Nanobody substitutions at a helical surface of an IS66 transposase

The site posed a problem of mixed chemistry: a binder had to cover aromatic and aliphatic side chains while accommodating the acidic and basic groups around them. This largely helical surface belonged to a transposase IS66 central domain-containing protein from Morganellaceae.

Target sequence: MAHARRKFTEAQKVQPGKKAGRAEQGLTFIARLYAIEREAQPFSPDERRRLRQEKATPILKDFYDWLTEASRTVLPKSAIGTAITYALNQWLKLCLSGRRSYQY

Starting nanobody: QVQLVESGGGLVQAGGSLRLSCAASGFTIDDYSMYWYRQAPGKEREWVAAIYAHSGGTEYADSVKGRFTISRDNAKNTVYLQMNSLKPEDTAVYYCYVPRDDDYWGQGTQVTVSA

Predicted complex (target, then binder):
Amino acid sequence: MAHARRKFTEAQKVQPGKKAGRAEQGLTFIARLYAIEREAQPFSPDERRRLRQEKATPILKDFYDWLTEASRTVLPKSAIGTAITYALNQWLKLCLSGRRSYQY
Amino acid sequence: QVQLVESGGGLVQAGGSLRLSCAASGFTIDDYSMYWYRQAPGKEREWVAAIYAHSGGTEYADSVKGRFTISRDNAKNTVYLQMNSLKPEDTAVYYCYVPRDDDYWGQGTQVTVSA
């Protein structure tokens, strides 16, 4: 997740203007997932698992939908296209990293 | 099989409102994230809004945030785009889009906003 976030941050830096860009969309999904992990920290292992399934799994599924949509509508060699391709290529690792399983 | 049909476009003065509809057939919209795009003359097609299937979240391009609202009616298998406080720069052909095993686009509906 951290490496994917860095690629979206790099893409954000090269976007023209003030408009909400595709990189900001990617960073927003990632930030929501980190917030859920912070919320889960004080809970027991079973409560953390339940919280992830309830809150993180829907966001991960929507993140995948966004990655798919954006991959078909941006230039693949652009900074944002590279970030999206990286995230799609590493998708199983992103979902399984940190000892948790997300269903999608 | 899969078909998206947009409607509700037209000519409106700046500050006015329009509601676009995207009627879907060949699949049920319940489980699919869906999108509005637009293309102004001489410009690239650009993303406008998203409605996500799993969290129920919505997202908007900065240029339309606060003025446009995407929604869905699962019973009618239809996605909507409510467009308020319209500006001349909103003039474009508006497209409904769903990415599945292939890309499915509607034929588009023209929105023209006069000064």

All structures and binding outcomes were computational estimates, and none was measured. Residues were numbered sequentially along each chain, not by an antibody scheme. Each mutant was made from, and compared with, the best design so far, termed the working design.

(1) Y52H with P99W gave a far poorer predicted binder. In the starting nanobody, CDR2 Tyr52 lay against target Phe29, Asp62 and Trp66, and CDR3 Pro99 against target Glu69. The mutant could not be placed reliably; either the smaller, more polar histidine or the bulky tryptophan may have been responsible.

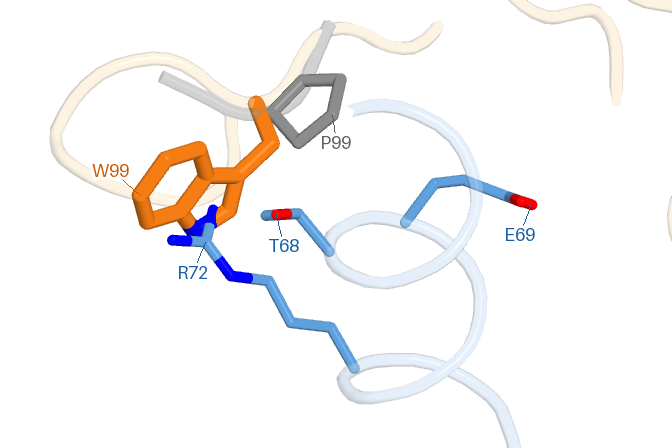
P99W overlaid on the earlier pose near target Glu69 and Arg72, with the old side chain gray, the new orange and target residues blue. Dashes in these pictures mark polar contacts in a single prediction; only those that persist from model to model count as bonds in the text.

(2) Y52W and G57S, both in CDR2, made a better predicted binder and were carried forward. Trp52 met the same three target residues with a larger ring system, and Ser57 hydrogen-bonded to target Arg32, where glycine had made no steady contact. Either could have helped. The nanobody also shifted, and its hydrogen bonding to target Asp65 passed from Ser33 and Tyr35 to His54.

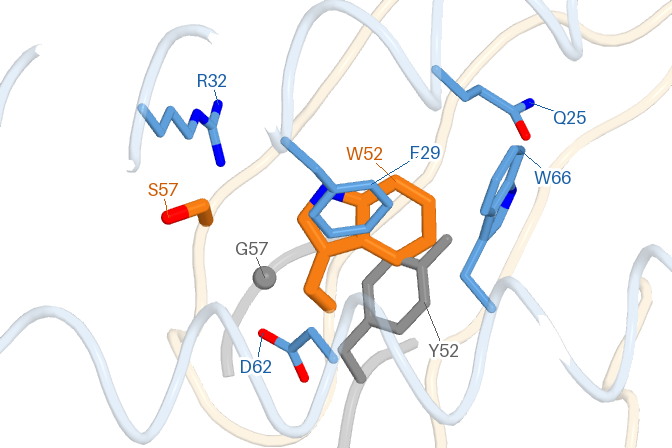
Y52W and G57S with target Phe29, Arg32, Asp62 and Trp66.

(3) The H54S, S55T mutant was a much poorer predicted binder. Both original CDR2 residues had hydrogen-bonded to target Asp62, and His54 had covered target Pro58 and Lys61. No dependable pose emerged, perhaps because serine removed ring packing or branched threonine crowded the loop.

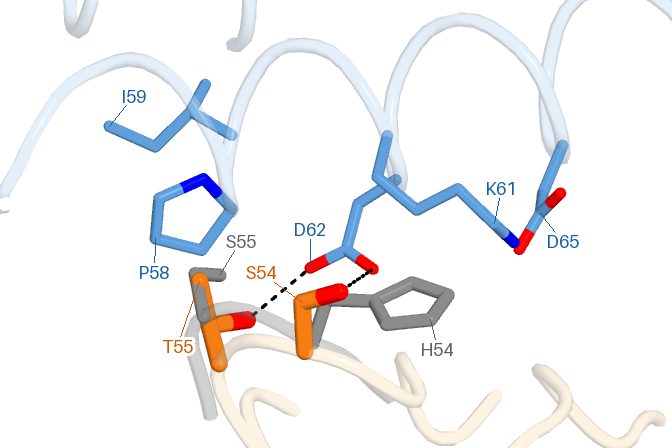
H54S and S55T with target Pro58, Lys61 and Asp62.

(4) Combining S57I and E59F produced a far poorer predicted binder, with no reliable pose. Ser57 had hydrogen-bonded to target Arg32, while CDR2 Glu59 had formed a salt bridge with that arginine and a hydrogen bond to target Thr28. Hydrophobic side chains presumably could not replace these links.

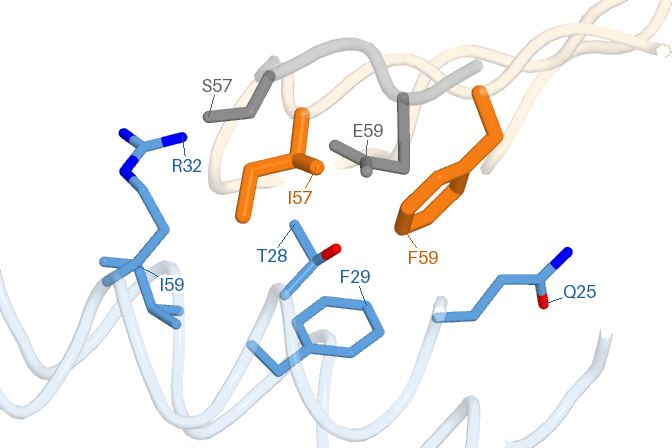
S57I and E59F with target Thr28, Phe29 and Arg32.

(5) With Y35H and S57P, the nanobody was a much poorer predicted binder, and its placement was uncertain. CDR1 Tyr35 had only grazed the target. Proline lacks the hydroxyl that Ser57 offered target Arg32 and may also have distorted CDR2.

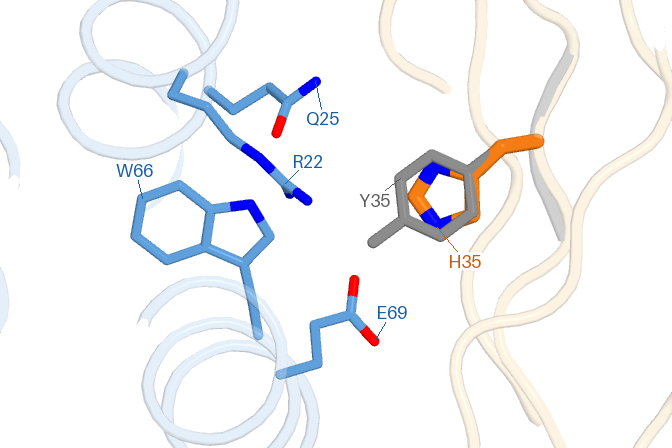
Y35H overlaid on the earlier pose near target Arg22, Gln25, Trp66 and Glu69.

(6) E59N plus D103E yielded a better predicted binder, which became the working design. Asn59 kept the packing and hydrogen bond with target Thr28 but lost the salt bridge to Arg32. In CDR3, position 103 gave up its salt bridge to target Arg72 and approached the like-charged target Glu69. These changes did not explain the gain, although nanobody Trp47 newly touched target Glu24 and nanobody Tyr97 hydrogen-bonded to Glu69.

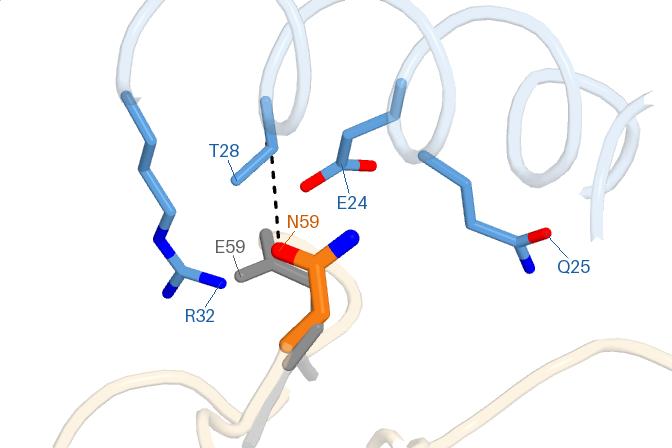
E59N with target Thr28 and Arg32.

(7) Y35K, A53F and S55R together made a far poorer predicted binder that had no trustworthy pose. The backbones of CDR2 Ala53 and Ser55, along with the serine hydroxyl, had hydrogen-bonded to target Asp62. Larger side chains may have disrupted this arrangement, though the CDR1 lysine could also have contributed.

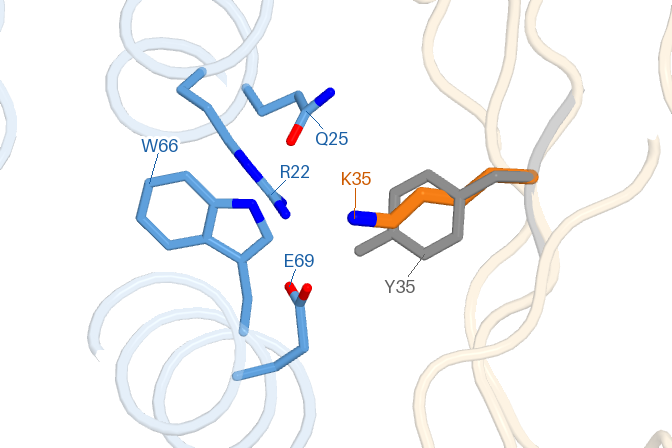
Y35K overlaid on the earlier pose near target Arg22 and Glu69.

(8) Introducing S55F and P99L resulted in a much poorer predicted binder. Ser55 had nestled against target Pro58 and Ile59 while bonding to Asp62, and Pro99 had rested on target Glu69. Phenylalanine was plausibly too large and nonpolar here, but no reliable complex was available to confirm this.

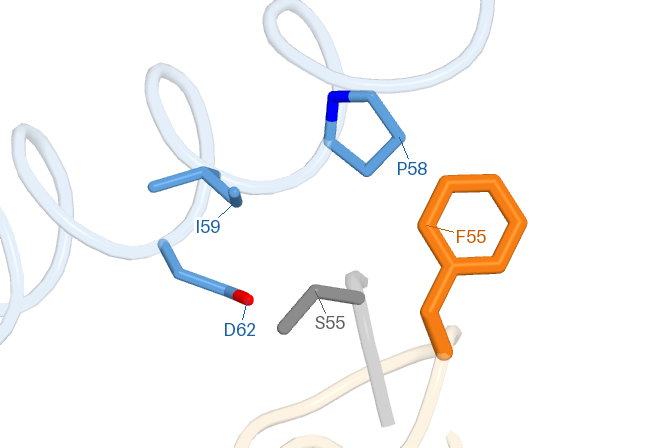
S55F overlaid on the earlier pose near target Pro58, Ile59 and Asp62.

(9) The triple mutant W52F, A53K, S55H was a far poorer predicted binder. Phe52 retained the aromatic contacts but lost target Gln25, Lys53 touched target Asp65 instead of bonding to Asp62, and His55 made no lasting contact. As the nanobody shifted, its His54 left target Pro58 and Lys61, suggesting that CDR2 had become unseated.

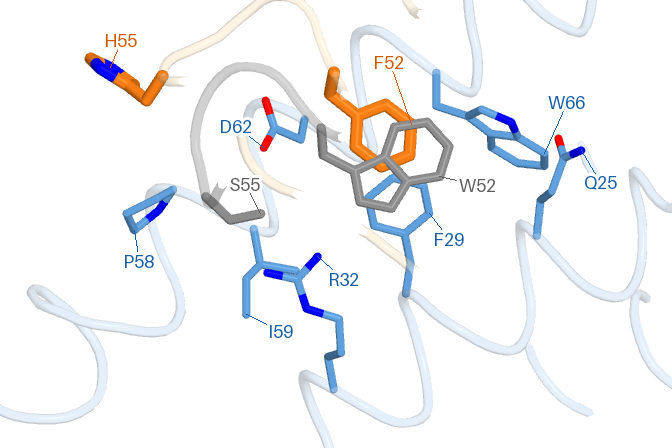
W52F and S55H with target Phe29, Pro58, Asp62 and Trp66.

(10) H54Y paired with T58S gave a poorer predicted binder. Tyr54 preserved the histidine's packing but not its hydrogen bond to target Asp65. Also in CDR2, Ser58 lost the backbone hydrogen bond to target Arg32, and Trp52 lost contact with target Gln25. The costs of these losses could not be separated.

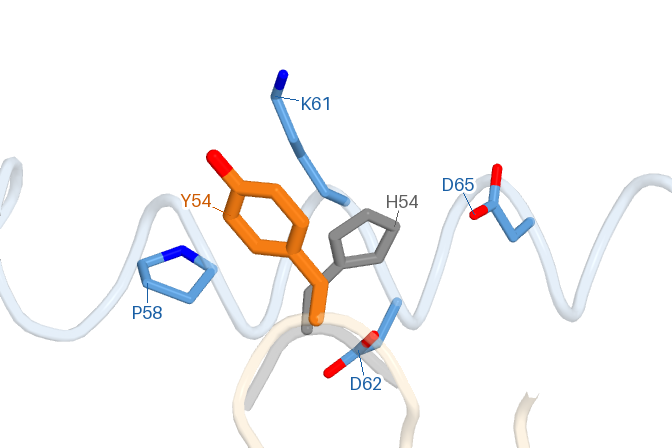
H54Y with target Pro58, Lys61, Asp62 and Asp65.

(11) S33R, W52Q and N59R led to a poorer predicted binder, which docked differently. Gln52 had no steady partner, CDR1 Arg33 formed a salt bridge with target Glu39, and Arg59 left target Thr28 for Pro42 and Glu47. The new ion pairs apparently did not make up for losing the original fit, including the tryptophan's packing.

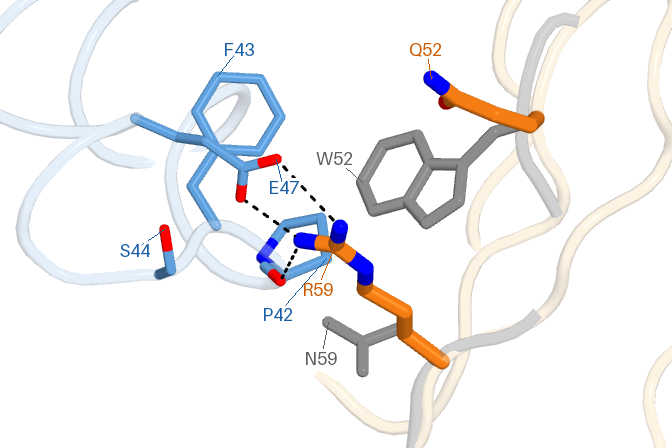
N59R and W52Q near target Pro42, Phe43 and Glu47, with the old binder overlaid on the new pose.

(12) The mutant carrying Y35I, N59F and Y97K was a much poorer predicted binder and could not be positioned with confidence. Asn59 had hydrogen-bonded to target Thr28, and CDR3 Tyr97 to target Glu69. As in mutant 4, phenylalanine removed a polar partner for Thr28, which may have contributed.

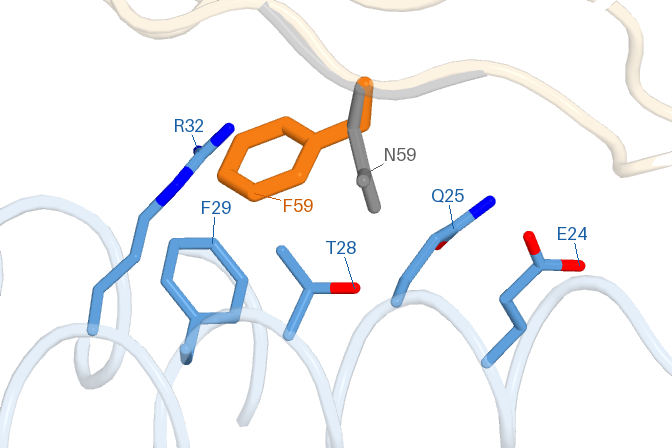
N59F overlaid on the earlier pose near target Gln25, Thr28 and Arg32.

(13) Y35E and T58A made the nanobody a poorer predicted binder. Unlike the loosely contacting tyrosine, Glu35 formed a salt bridge with target Arg22 and a hydrogen bond to Gln25. Ala58 kept the backbone bond to target Arg32, while nanobody Ser55 lost contact with target Ile59. Stripping water from the glutamate may have cost more than its bonds returned.

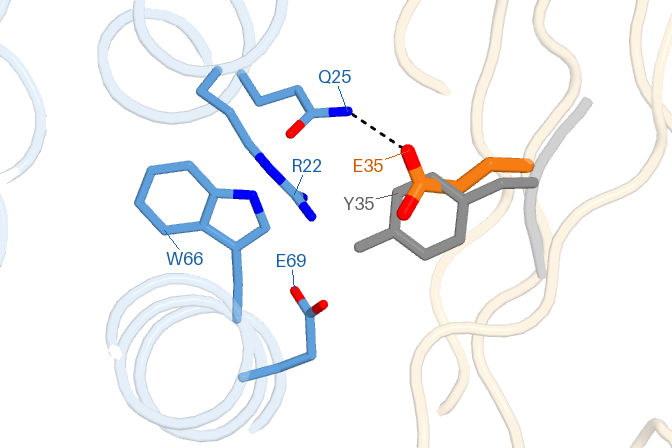
Y35E with target Arg22, Gln25 and Glu69.

(14) Substituting H54Q and T58D produced a far poorer predicted binder, without a dependable pose. His54 had packed against target Pro58, Lys61 and Asp62, and Thr58 had bonded to target Arg32. Together with mutant 3, this suggested a preference for a ring at position 54.

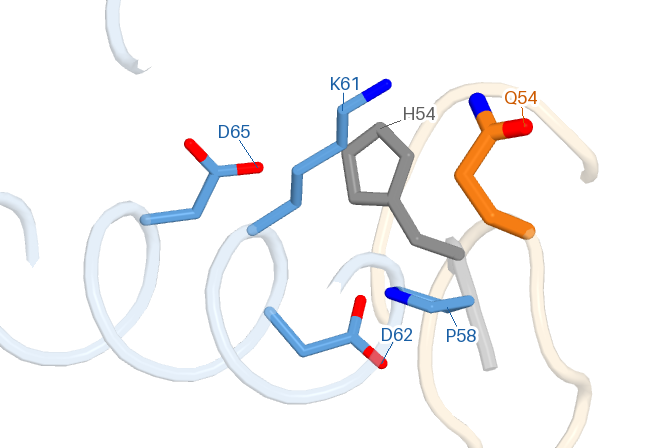
H54Q overlaid on the earlier pose near target Pro58, Lys61 and Asp62.

(15) T58D with P99N was a poorer predicted binder. Asp58 retained the backbone bond to target Arg32, and Asn99 added hydrogen bonds to target Arg72 and the Glu69 backbone. However, nanobody Ser57 and Tyr97 lost their hydrogen bonds to the target, possibly outweighing those gains.

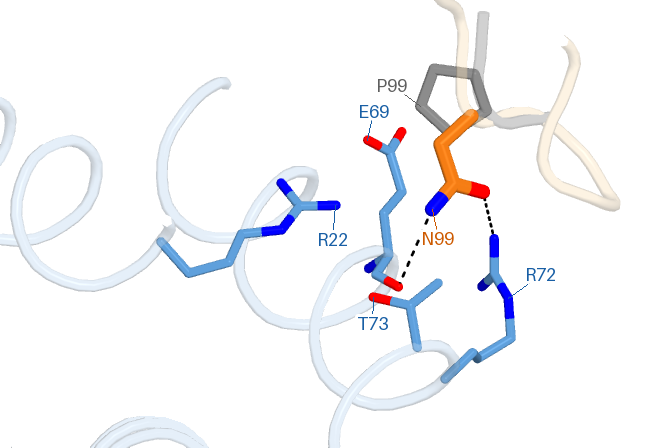
P99N with target Glu69, Arg72 and Thr73.

(16) D31T, Y32N and H54Y gave a better predicted binder and were retained. Neither CDR1 position contacted the target steadily before or after, and Tyr54 again kept its packing without the bond to target Asp65. The gain may have been indirect: framework Glu46 and Trp47 engaged target Lys19 and Ala20, including a backbone-to-backbone hydrogen bond, and nanobody Glu103 no longer lay near target Glu69.

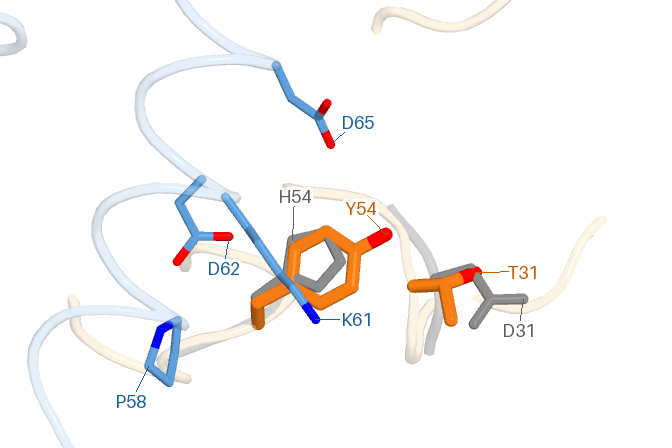
H54Y and D31T, shown with target Pro58, Lys61, Asp62 and Asp65.

(17) Y35E, T58S and P99L yielded a poorer predicted binder. Glu35 again bonded to target Arg22 and Gln25, Ser58 kept its backbone bond to target Arg32, and Leu99 reached target Thr73 as well as Glu69. The framework contacts with target Lys19 and Ala20 disappeared, which may account for the decline.

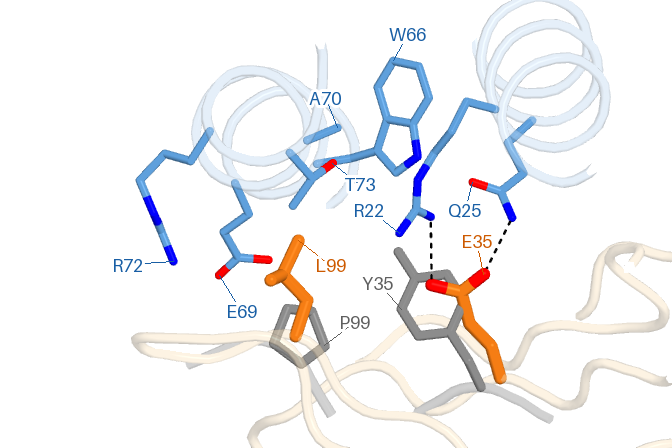
P99L and Y35E with target Arg22, Gln25, Glu69 and Thr73.

The best design overall was mutant 16, a far better predicted binder than the starting nanobody, with a confidently modelled interface. It carried D31T, Y32N, Y52W, H54Y, G57S, E59N and D103E.

Final sequence: QVQLVESGGGLVQAGGSLRLSCAASGFTIDTNSMYWYRQAPGKEREWVAAIWAYSGSTNYADSVKGRFTISRDNAKNTVYLQMNSLKPEDTAVYYCYVPRDDEYWGQGTQVTVSA

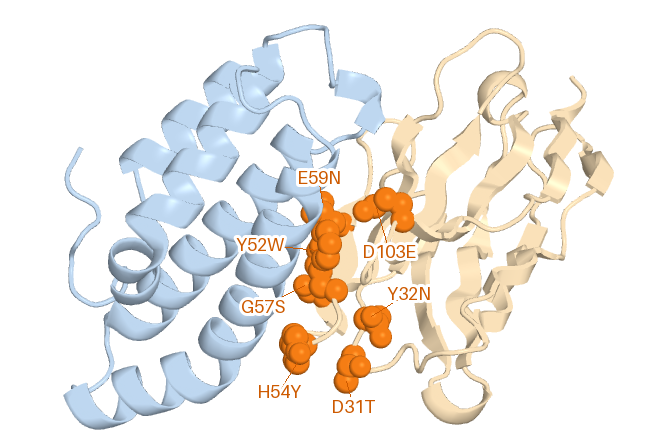
The final complex, with the target pale blue, the nanobody pale orange and side chains that differ from the start as orange spheres.

The predictions favored an interface centered on CDR2. This meant a large aromatic residue at 52 against target Phe29 and Trp66, a ring at 54 over target Pro58 and Lys61, and small residues at 53 and 55, whose backbones and serine hydroxyl bonded to target Asp62. Neutral polar residues at 57 to 59 suited target Arg32 and Thr28. On the flanks, framework Trp47 met target Lys19 to Gly21, and CDR3 Pro99, Arg100 and Glu103 engaged target Glu69, Arg72 and Thr73.

The predictions disfavored mutants with added bulk at 53 or 55, hydrophobic residues at 57 or 59, or replacements of nanobody Tyr35, Thr58 or Pro99, even when new salt bridges or hydrogen bonds formed. Because no substitution was tried alone, each of these preferences remained an inference from combinations.